# Reading a nanobody interface on a Rhizobium DUF982 protein

The target is a DUF982 domain-containing protein from Rhizobium, and the sequence here may be just one domain of it. The site is mostly helical, with exposed aromatic side chains among polar and basic ones. The binder is a 120-residue nanobody (VHH).

Target sequence: MGSVINVGFSLIWETPVVIHKGDFCTRAIDGPREALRYLQRDFGRRSGQLYWSAVYSCMMALRYRSAPELARKYFIIACGSARIDVD

Starting nanobody: QVQLVETGGGLVQAGGSLRLSCAASGNISGVLYLGWFRQAPGKQRELVAAIYILGDTNYADSVKGRFTISRDNTKGSVYLQMNSLKPEDTAVYYCAAGAARGDDGVVMYWGRGTQVTVSS

Co-folded model of the target and the binder:
Amino acid sequence: MGSVINVGFSLIWETPVVIHKGDFCTRAIDGPREALRYLQRDFGRRSGQLYWSAVYSCMMALRYRSAPELARKYFIIACGSARIDVD
Amino acid sequence: QVQLVETGGGLVQAGGSLRLSCAASGNISGVLYLGWFRQAPGKQRELVAAIYILGDTNYADSVKGRFTISRDNTKGSVYLQMNSLKPEDTAVYYCAAGAARGDDGVVMYWGRGTQVTVSS
């Protein structure tokens, strides 16, 4: 039931990750491709186990069209570890 | 460098079981991901199952409920229990590891593969 809903959106998350800077929403990341771009361009510290796990999970989701919501989880965790405020 | 060696492949009748093992050696401290892929003749290599650094698993829909991935974190080893095997599971199965290499990004390592043949 639920898995059928997500097959057509394997590269787009059901719920975007919204990034805040202070009181303002600065960016909405809607899937692994945009998340990878953010991680590579706009992430201050590009190091550590959780950062690279987010990079890897996004790359795997894009390459194999599999587990996009798992990539979302790891992206959120990487943001938290870098003190980037998301919802 | 990470070296991966698969064992446990072979010939089995439909409905049977096999357990694949993958031994990782070398510089395994940076491994973030361990998984199994398979490639049947004339087809592209496809993800079968993966286990990530925090213990999350991902399975191809075609194997859910039949295959179980597990790992030994102290050795960097990964296992694939394959039950209720079908002829369409026939393929070369590859162990794969994703690893961070400092500021060089991520690197994918592959084993040599082990043949699994399921007869009808």
């Amino acid at each position: 039931m639920g898995s059928v809903i997500n097959v057509g959106f394997s590269l787009i998350w059901e719920t975007p990750v919204v990034i805040h800077k202070g009181d303002f929403c600065t960016r909405a990341i809607d899937g692994p491709r945009e998340a990878l771009r953010y991680l590579q361009r706009d992430f201050g510290r590009r190091s550590g186990q959780l950062y690279w796990s987010a990079v890897y999970s996004c790359m795997m989701a894009l390459r194999y069209r599999s587990a996009p919501e798992l990539a979302r989880k790891y992206f959120i965790i990487a943001c938290g570890s870098a003190r980037i405020d998301v919802d | 460098q990470v070296q991966l060696v698969e064992t446990g492949g072979g010939l089995v009748q439909a409905g049977g079981s096999l357990r694949l093992s993958c031994a990782a050696s070398g510089n395994i401290s940076g491994v973030l991901y361990l998984g199994w892929f398979r490639q049947a003749p004339g087809k592209q290599r496809e993800l079968v199952a993966a286990i990530y650094i925090l213990g999350d698993t991902n399975y191809a829909d075609s194997v859910k409920g039949r295959f179980t991935i597990s790992r030994d974190n102290t050795k960097g080893s990964v296992y694939l229990q394959m039950n209720s095997l079908k002829p369409e599971d026939t393929a070369v199965y590859y162990c794969a590891a994703g690893a961070a290499r400092g500021d060089d990004g991520v690197v994918m390592y592959w084993g040599r593969g082990t043949q699994v043949t399921v007869s009808s």

All structures and effects below are computed, and none has been confirmed by experiment. Numbering runs sequentially along each chain, without an antibody scheme.

The site takes in the target's helical stretch from Q49 to Y64, loop residues S66 and A67, and further helical positions from L70 to I77. Every substitution is in the nanobody, and each mutant is built on and compared with the incumbent, the best design so far.

## 1. L32M/N58V/G105V

With L32M/N58V/G105V, predicted association with the target seems to hold. In CDR1, M32 keeps the target's W52 and trades Q49 for S53 and Y56. In CDR2, V58 cannot make asparagine's hydrogen bond to the target's S66, while position 105 in CDR3 still only grazes W52. New backbone hydrogen bonds from CDR3 to the target's Y56 may offset the loss. The starting design remains the incumbent.

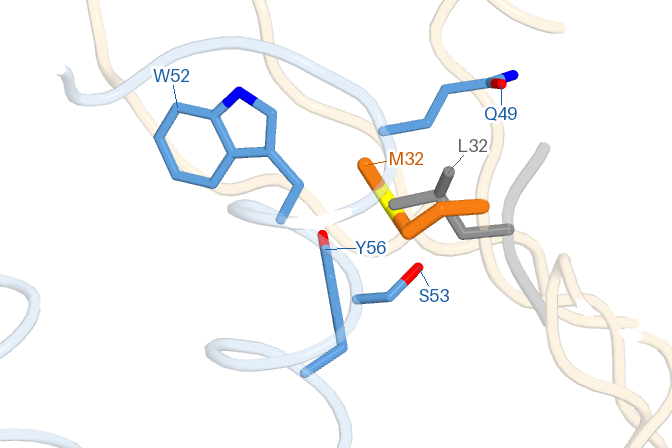
L32M beside the target's Q49, W52, S53 and Y56, with the old side chain gray, the new one orange and target residues blue. In every panel, a dashed line is a polar contact in that particular model; a bond that most other predictions lack is treated as absent in the text.

## 2. Y52F

The predicted outcome of Y52F for target engagement is no real change. This CDR2 ring lies against the target's S57, L70 and Y74 with or without its hydroxyl, which suggests that the ring does the work. The substitution is not kept.

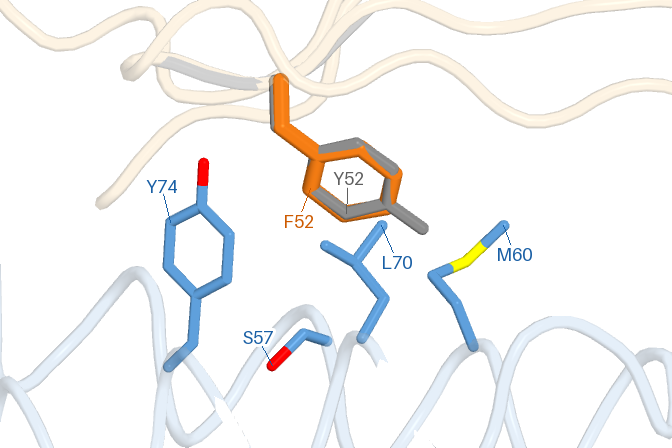
Y52F with the target's S57, M60, L70 and Y74.

## 3. G98V

Computed binding strength for G98V seems level with the incumbent. The CDR3 glycine hardly reaches the target's Y56, whereas valine rests against it. However, the binder's V106 loses that same ring and its M108 loses the target's M60, so the gain may simply cancel out. Glycine stays.

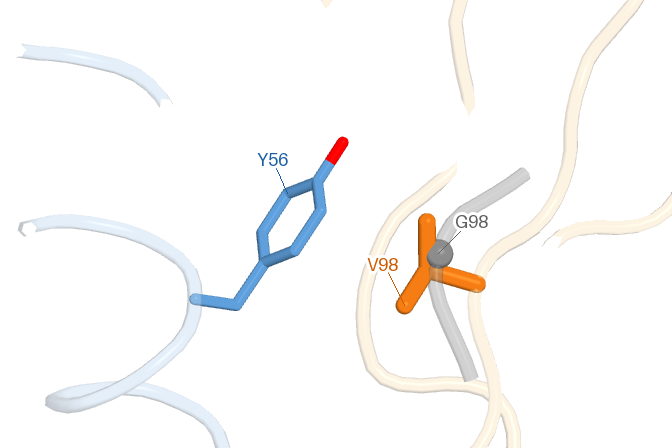
G98V next to the target's Y56.

## 4. Y33F/N58E/M108E

Y33F/N58E/M108E is predicted to bind more tightly than the incumbent. In CDR1, F33 covers the target's Y56 and M60 as tyrosine did. E58 retains the hydrogen bond to the target's S66 and adds packing there.

The chemistry changes most at CDR3 position 108. Methionine offered only nonpolar contact with the target's Y56 and M60, but glutamate hydrogen-bonds to Y56 and forms a salt bridge with R63. Elsewhere, framework L47 reaches the target's M60, and the binder's G102 backbone bonds to W52. This mutant alone cannot apportion the credit, and all three substitutions carry forward.

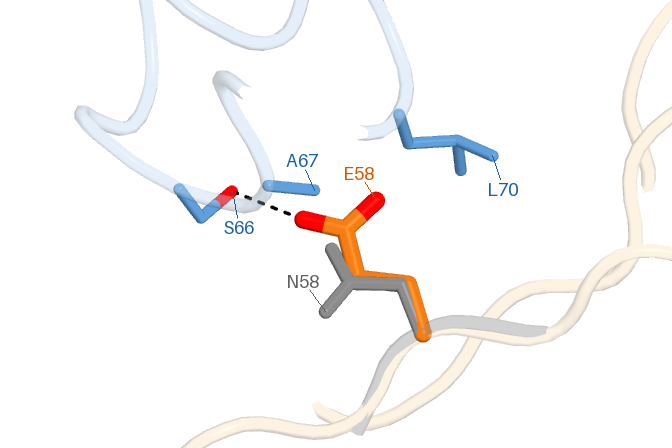
N58E with the target's S66, A67 and L70.

## 5. L54F

With L54F, modelled association deteriorates sharply. This CDR2 residue keeps its packing and backbone hydrogen bond with the target's Y74, and the ring also reaches L50 and I77. The binder's V106 slips off the target's M59, but the contacts don't explain so large a drop. Touching more hydrophobic surface is no guarantee of a better fit.

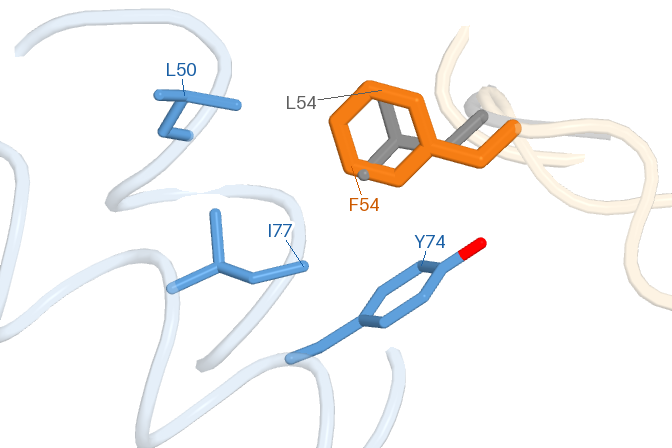
L54F among the target's L50, Y74 and I77.

## 6. V106F

For V106F, predicted engagement is essentially unchanged. Phenylalanine at this CDR3 position meets the target's W52, Y56 and M59, just as valine does, while the binder's G102 loses its backbone bond to W52. There seems to be room for a larger hydrophobe but no reward for it, so valine stays.

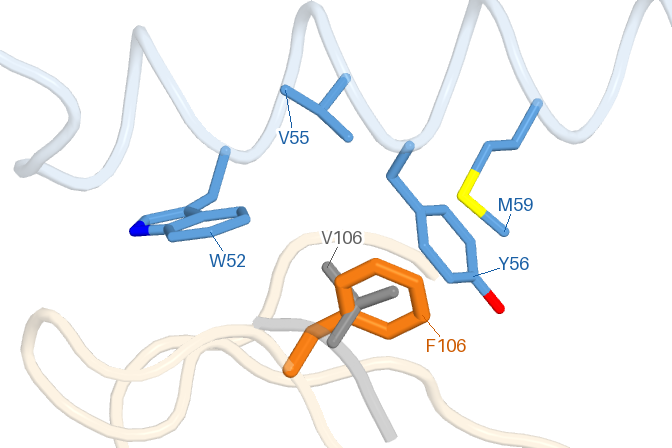
V106F with the target's W52, V55, Y56 and M59.

## 7. G98F

Predicted binding strength for G98F is lower than for the incumbent. The ring reaches the target's Y56 and M60, which the binder's F33 already covers. F33 then loses Y56, and V106 loses the target's M59. The new ring probably competes with its own neighbors for space.

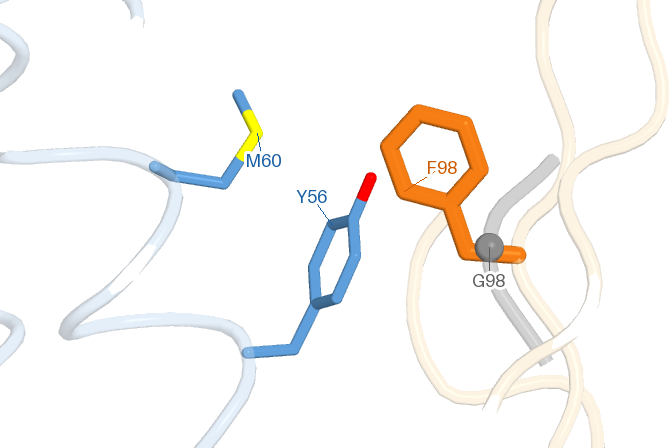
G98F beside the target's Y56 and M60.

## 8. A100W

A100W is expected to bind more loosely than the incumbent. Alanine in CDR3 sits against the target's W52, and tryptophan extends that contact to G48 and Q49. CDR1 gains some contact, but the binder's G102 loses its bond to W52 and V106 leaves the target's M59. Accommodating the indole may shift the rest of CDR3.

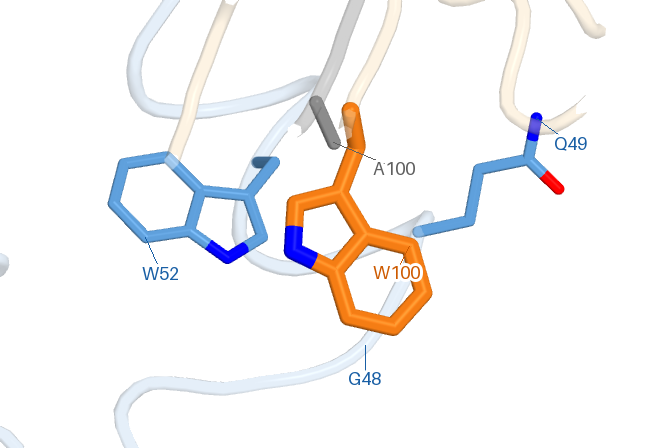
A100W with the target's G48, Q49 and W52.

## 9. G105H

With G105H, predicted association falls off severely. Glycine here only brushes the target's W52, and with histidine no reliable binding arrangement emerges, so there are no new contacts to read. Valine was tolerated in mutant 1, which argues against a strict need for glycine. A bulky ring may be more than this part of CDR3 can take.

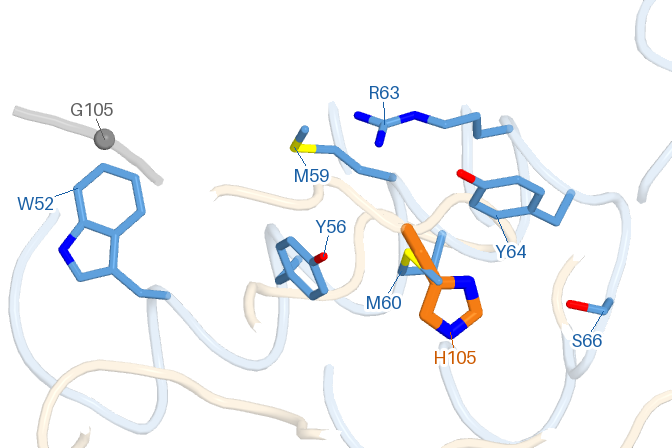
G105H laid onto the earlier design's pose, near the target's W52, Y56, M59, M60, R63, Y64 and S66.

## 10. G30Q/V31Y/G105Y

The computed outcome of G30Q/V31Y/G105Y is a large loss. The original CDR1 residues, G30 and V31, make only glancing contact with the target's Q49, and the mutant cannot be placed on the target with any confidence. Another ring at 105 is a plausible culprit after G105H, but the CDR1 substitutions could contribute too.

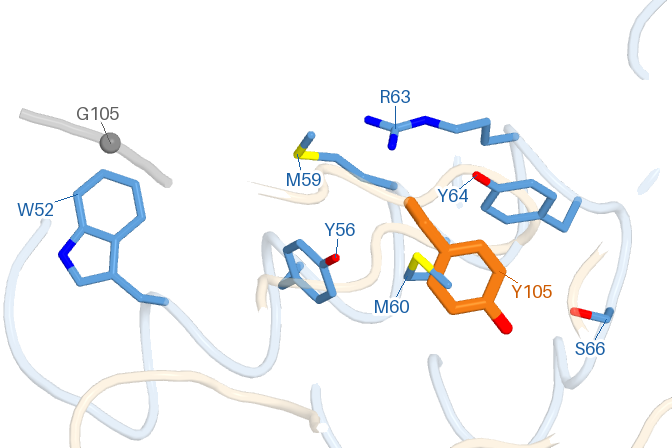
G105Y laid onto the earlier design's pose, near the target's W52, Y56, M59, M60, R63, Y64 and S66.

## 11. I53Y/D56Y/G98I

Modelled binding strength for I53Y/D56Y/G98I is far below the incumbent's. In CDR2, Y53 adds the target's L50 to its Q49 contact. Replacing the binder's D56 preserves packing against the target's L70, K73 and Y74, but forfeits the salt bridge to K73 and the hydrogen bond to Y74.

Meanwhile, I98 meets the target's Y56, as V106 loses that ring and E108 loses its hydrogen bond to it. Both lost polar pairing and crowding could be responsible.

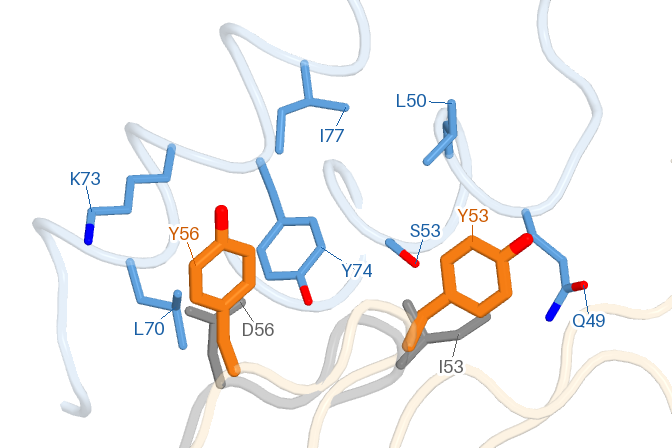
D56Y and I53Y with the target's Q49, L50, S53, L70, K73, Y74 and I77.

## 12. G30K/Y52R/L54R

G30K/Y52R/L54R is predicted to be a much looser binder, with no dependable complex to inspect. The binder's Y52 had rested on the target's S57 and L70, and L54 on Y74. Long cationic side chains seem poorly suited to that largely nonpolar patch near the target's K73, though no single substitution can be blamed.

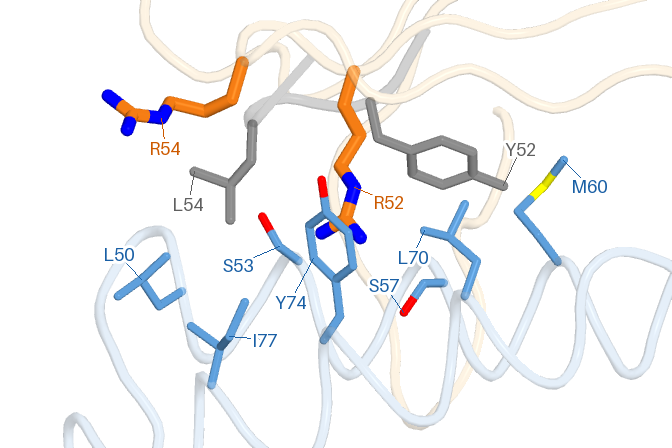
Y52R and L54R laid onto the earlier design's pose, with the target's L50, S53, S57, M60, L70, Y74 and I77.

## 13. Y52D/G98D/G102N

With Y52D/G98D/G102N, computed association drops steeply, and the placement of the nanobody becomes uncertain. The mutant removes the ring that lay on the target's S57 and L70, introduces a charge near its Y56, and alters the CDR3 glycine whose backbone bonded to W52. Burying carboxylates without partners is costly and may be part of the problem.

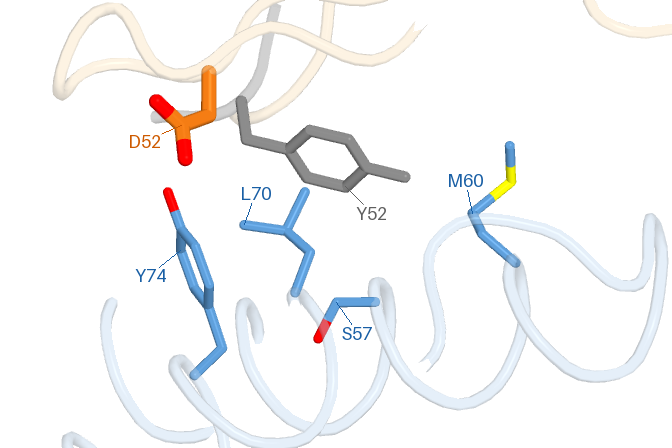
Y52D laid onto the earlier design's pose, with the target's S57, M60, L70 and Y74.

## 14. G98A

The predicted outcome of G98A is improved engagement. The added methyl group settles against the target's Y56, which glycine scarcely reached. The binder's G30 gains a backbone hydrogen bond to the target's Q49, L32 picks up Y56 and I53 picks up Y74, although V106 loses M59. Alanine seems to fill a small gap without the crowding that larger residues bring. This mutant becomes the incumbent.

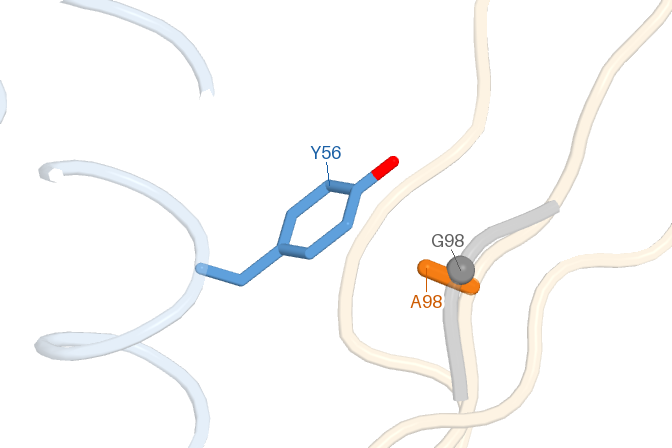
G98A next to the target's Y56.

## 15. F33Y/E58N/G105S

Predicted binding strength for F33Y/E58N/G105S is lower than for the incumbent. Y33 keeps the same partners, N58 still bonds to the target's S66 but no longer packs against it, and S105 remains marginal at W52. Framework F37 and L47 both lose the target's M60, and G30 loses its bond to Q49. This hints that F33 or E58 is useful, but G105S muddies the comparison.

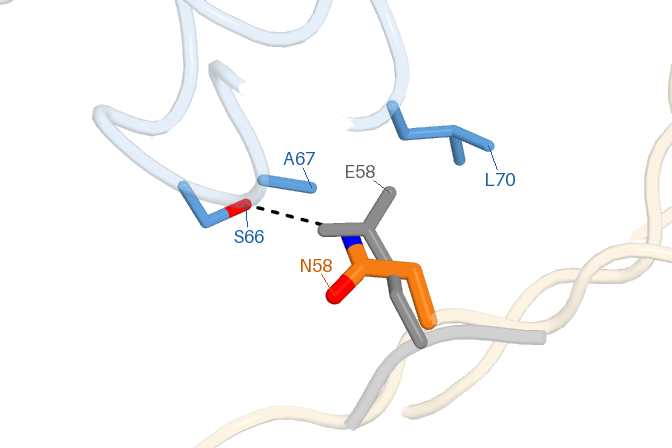
E58N with the target's S66, A67 and L70.

## 16. E108M

E108M is expected to bind far more loosely than the incumbent. Methionine still lies against the target's Y56, but can neither replace glutamate's hydrogen bond to it nor pair with R63. The binder's G30 and L32 also lose their respective contacts with Q49 and Y56. Because this reverses just one substitution from mutant 4, it is good evidence that the glutamate matters.

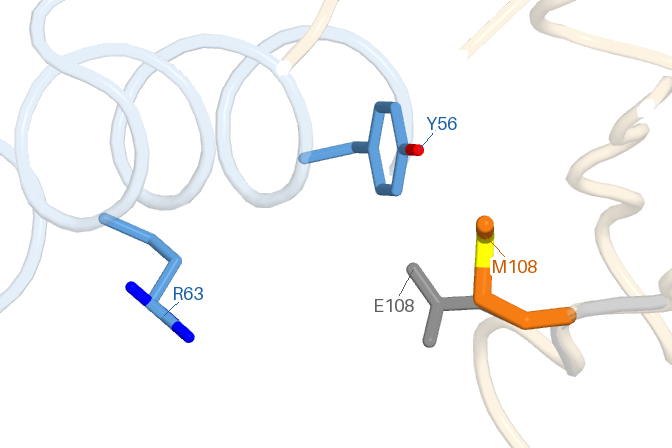
E108M with the target's Y56 and R63.

## 17. A98L

With A98L, modelled association deteriorates badly. Leucine touches the target's Y56 as alanine does, but the binder's L32 and E108 both stop packing on that ring, and G30 loses its bond to Q49. The likely limit is space: alanine helps, valine was neutral in the starting design, and every larger residue tried here comes with a loss.

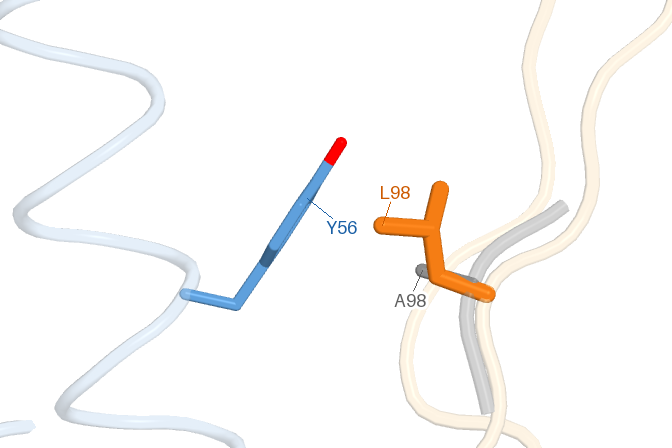
A98L next to the target's Y56.

## 18. E108K

The computed outcome of E108K is weaker engagement. Lysine gives up the contacts with the target's Y56 and puts a positive charge near R63, where the salt bridge was. Repulsion may contribute, but neutral methionine fared even worse, so the shared cause is more likely the loss of glutamate's interactions.

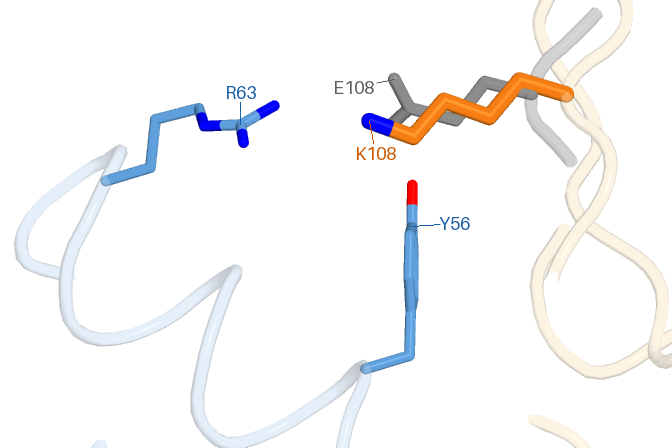
E108K with the target's Y56 and R63.

## 19. L54A/A100G/V106I

Predicted binding strength for L54A/A100G/V106I falls below the incumbent's. A54 keeps its backbone bond and packing with the target's Y74, though the binder's D56 no longer packs there. G100 largely gives up the target's W52, while I106 adds V55 to its W52 and Y56 contacts. Trimming side chains may cost more than isoleucine recovers, but the effects can't be separated.

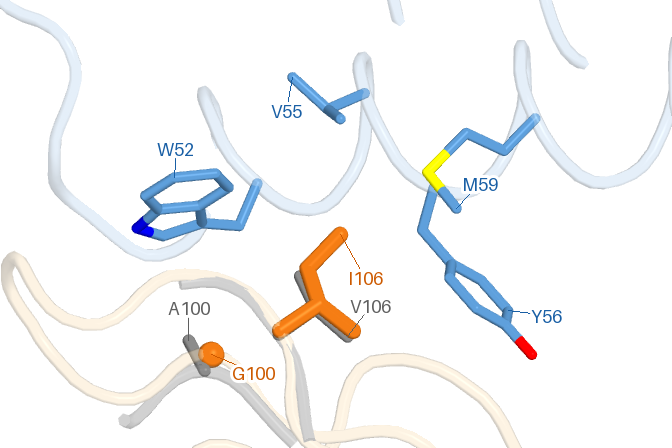
V106I and A100G with the target's W52, V55, Y56 and M59.

## What this target wants from a binder

The best design is mutant 14, which carries Y33F/N58E/G98A/M108E. It is predicted to bind far better than the starting nanobody, with a confidently modelled interface.

Final sequence: QVQLVETGGGLVQAGGSLRLSCAASGNISGVLFLGWFRQAPGKQRELVAAIYILGDTEYADSVKGRFTISRDNTKGSVYLQMNSLKPEDTAVYYCAAAAARGDDGVVEYWGRGTQVTVSS

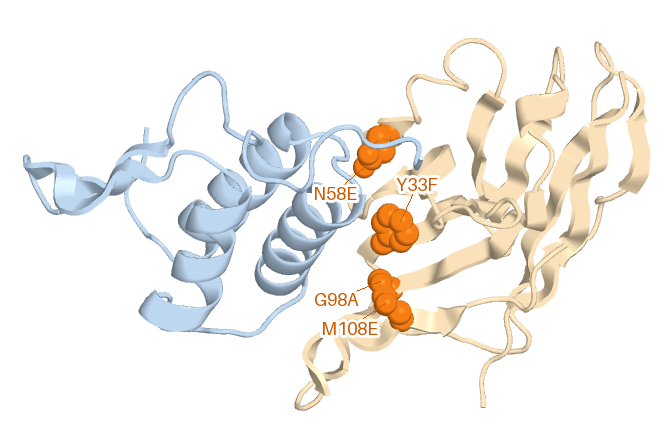
The whole final complex, with the target pale blue, the binder pale orange and side chains that differ from the start as orange spheres.

The predictions favor close nonpolar packing around the target's W52, Y56, M60 and Y64, supplied by the binder's L32, F33, A98, A100 and V106 together with framework F37 and L47. Position 98 does best with alanine, and 100 prefers alanine to tryptophan, whereas 106 accepts valine or phenylalanine. Against the target's L70 and Y74, they favor tyrosine or phenylalanine at binder position 52 and leucine at 54.

They also favor acids with specific partners. The clearest case is the binder's E108, which engages the target's R63 and Y56. The binder's D56, paired with K73 and Y74, and E58, bonded to S66, fit the same picture, though neither was changed in isolation.

The things to avoid, on these predictions, are large residues at binder positions 98 and 100, rings at 54 or 105, loss of the acid at 108, and probably charges in the nonpolar CDR2 patch. Extra bulk repeatedly reaches more of the target without improving predicted binding, so check what each new contact costs its neighbors.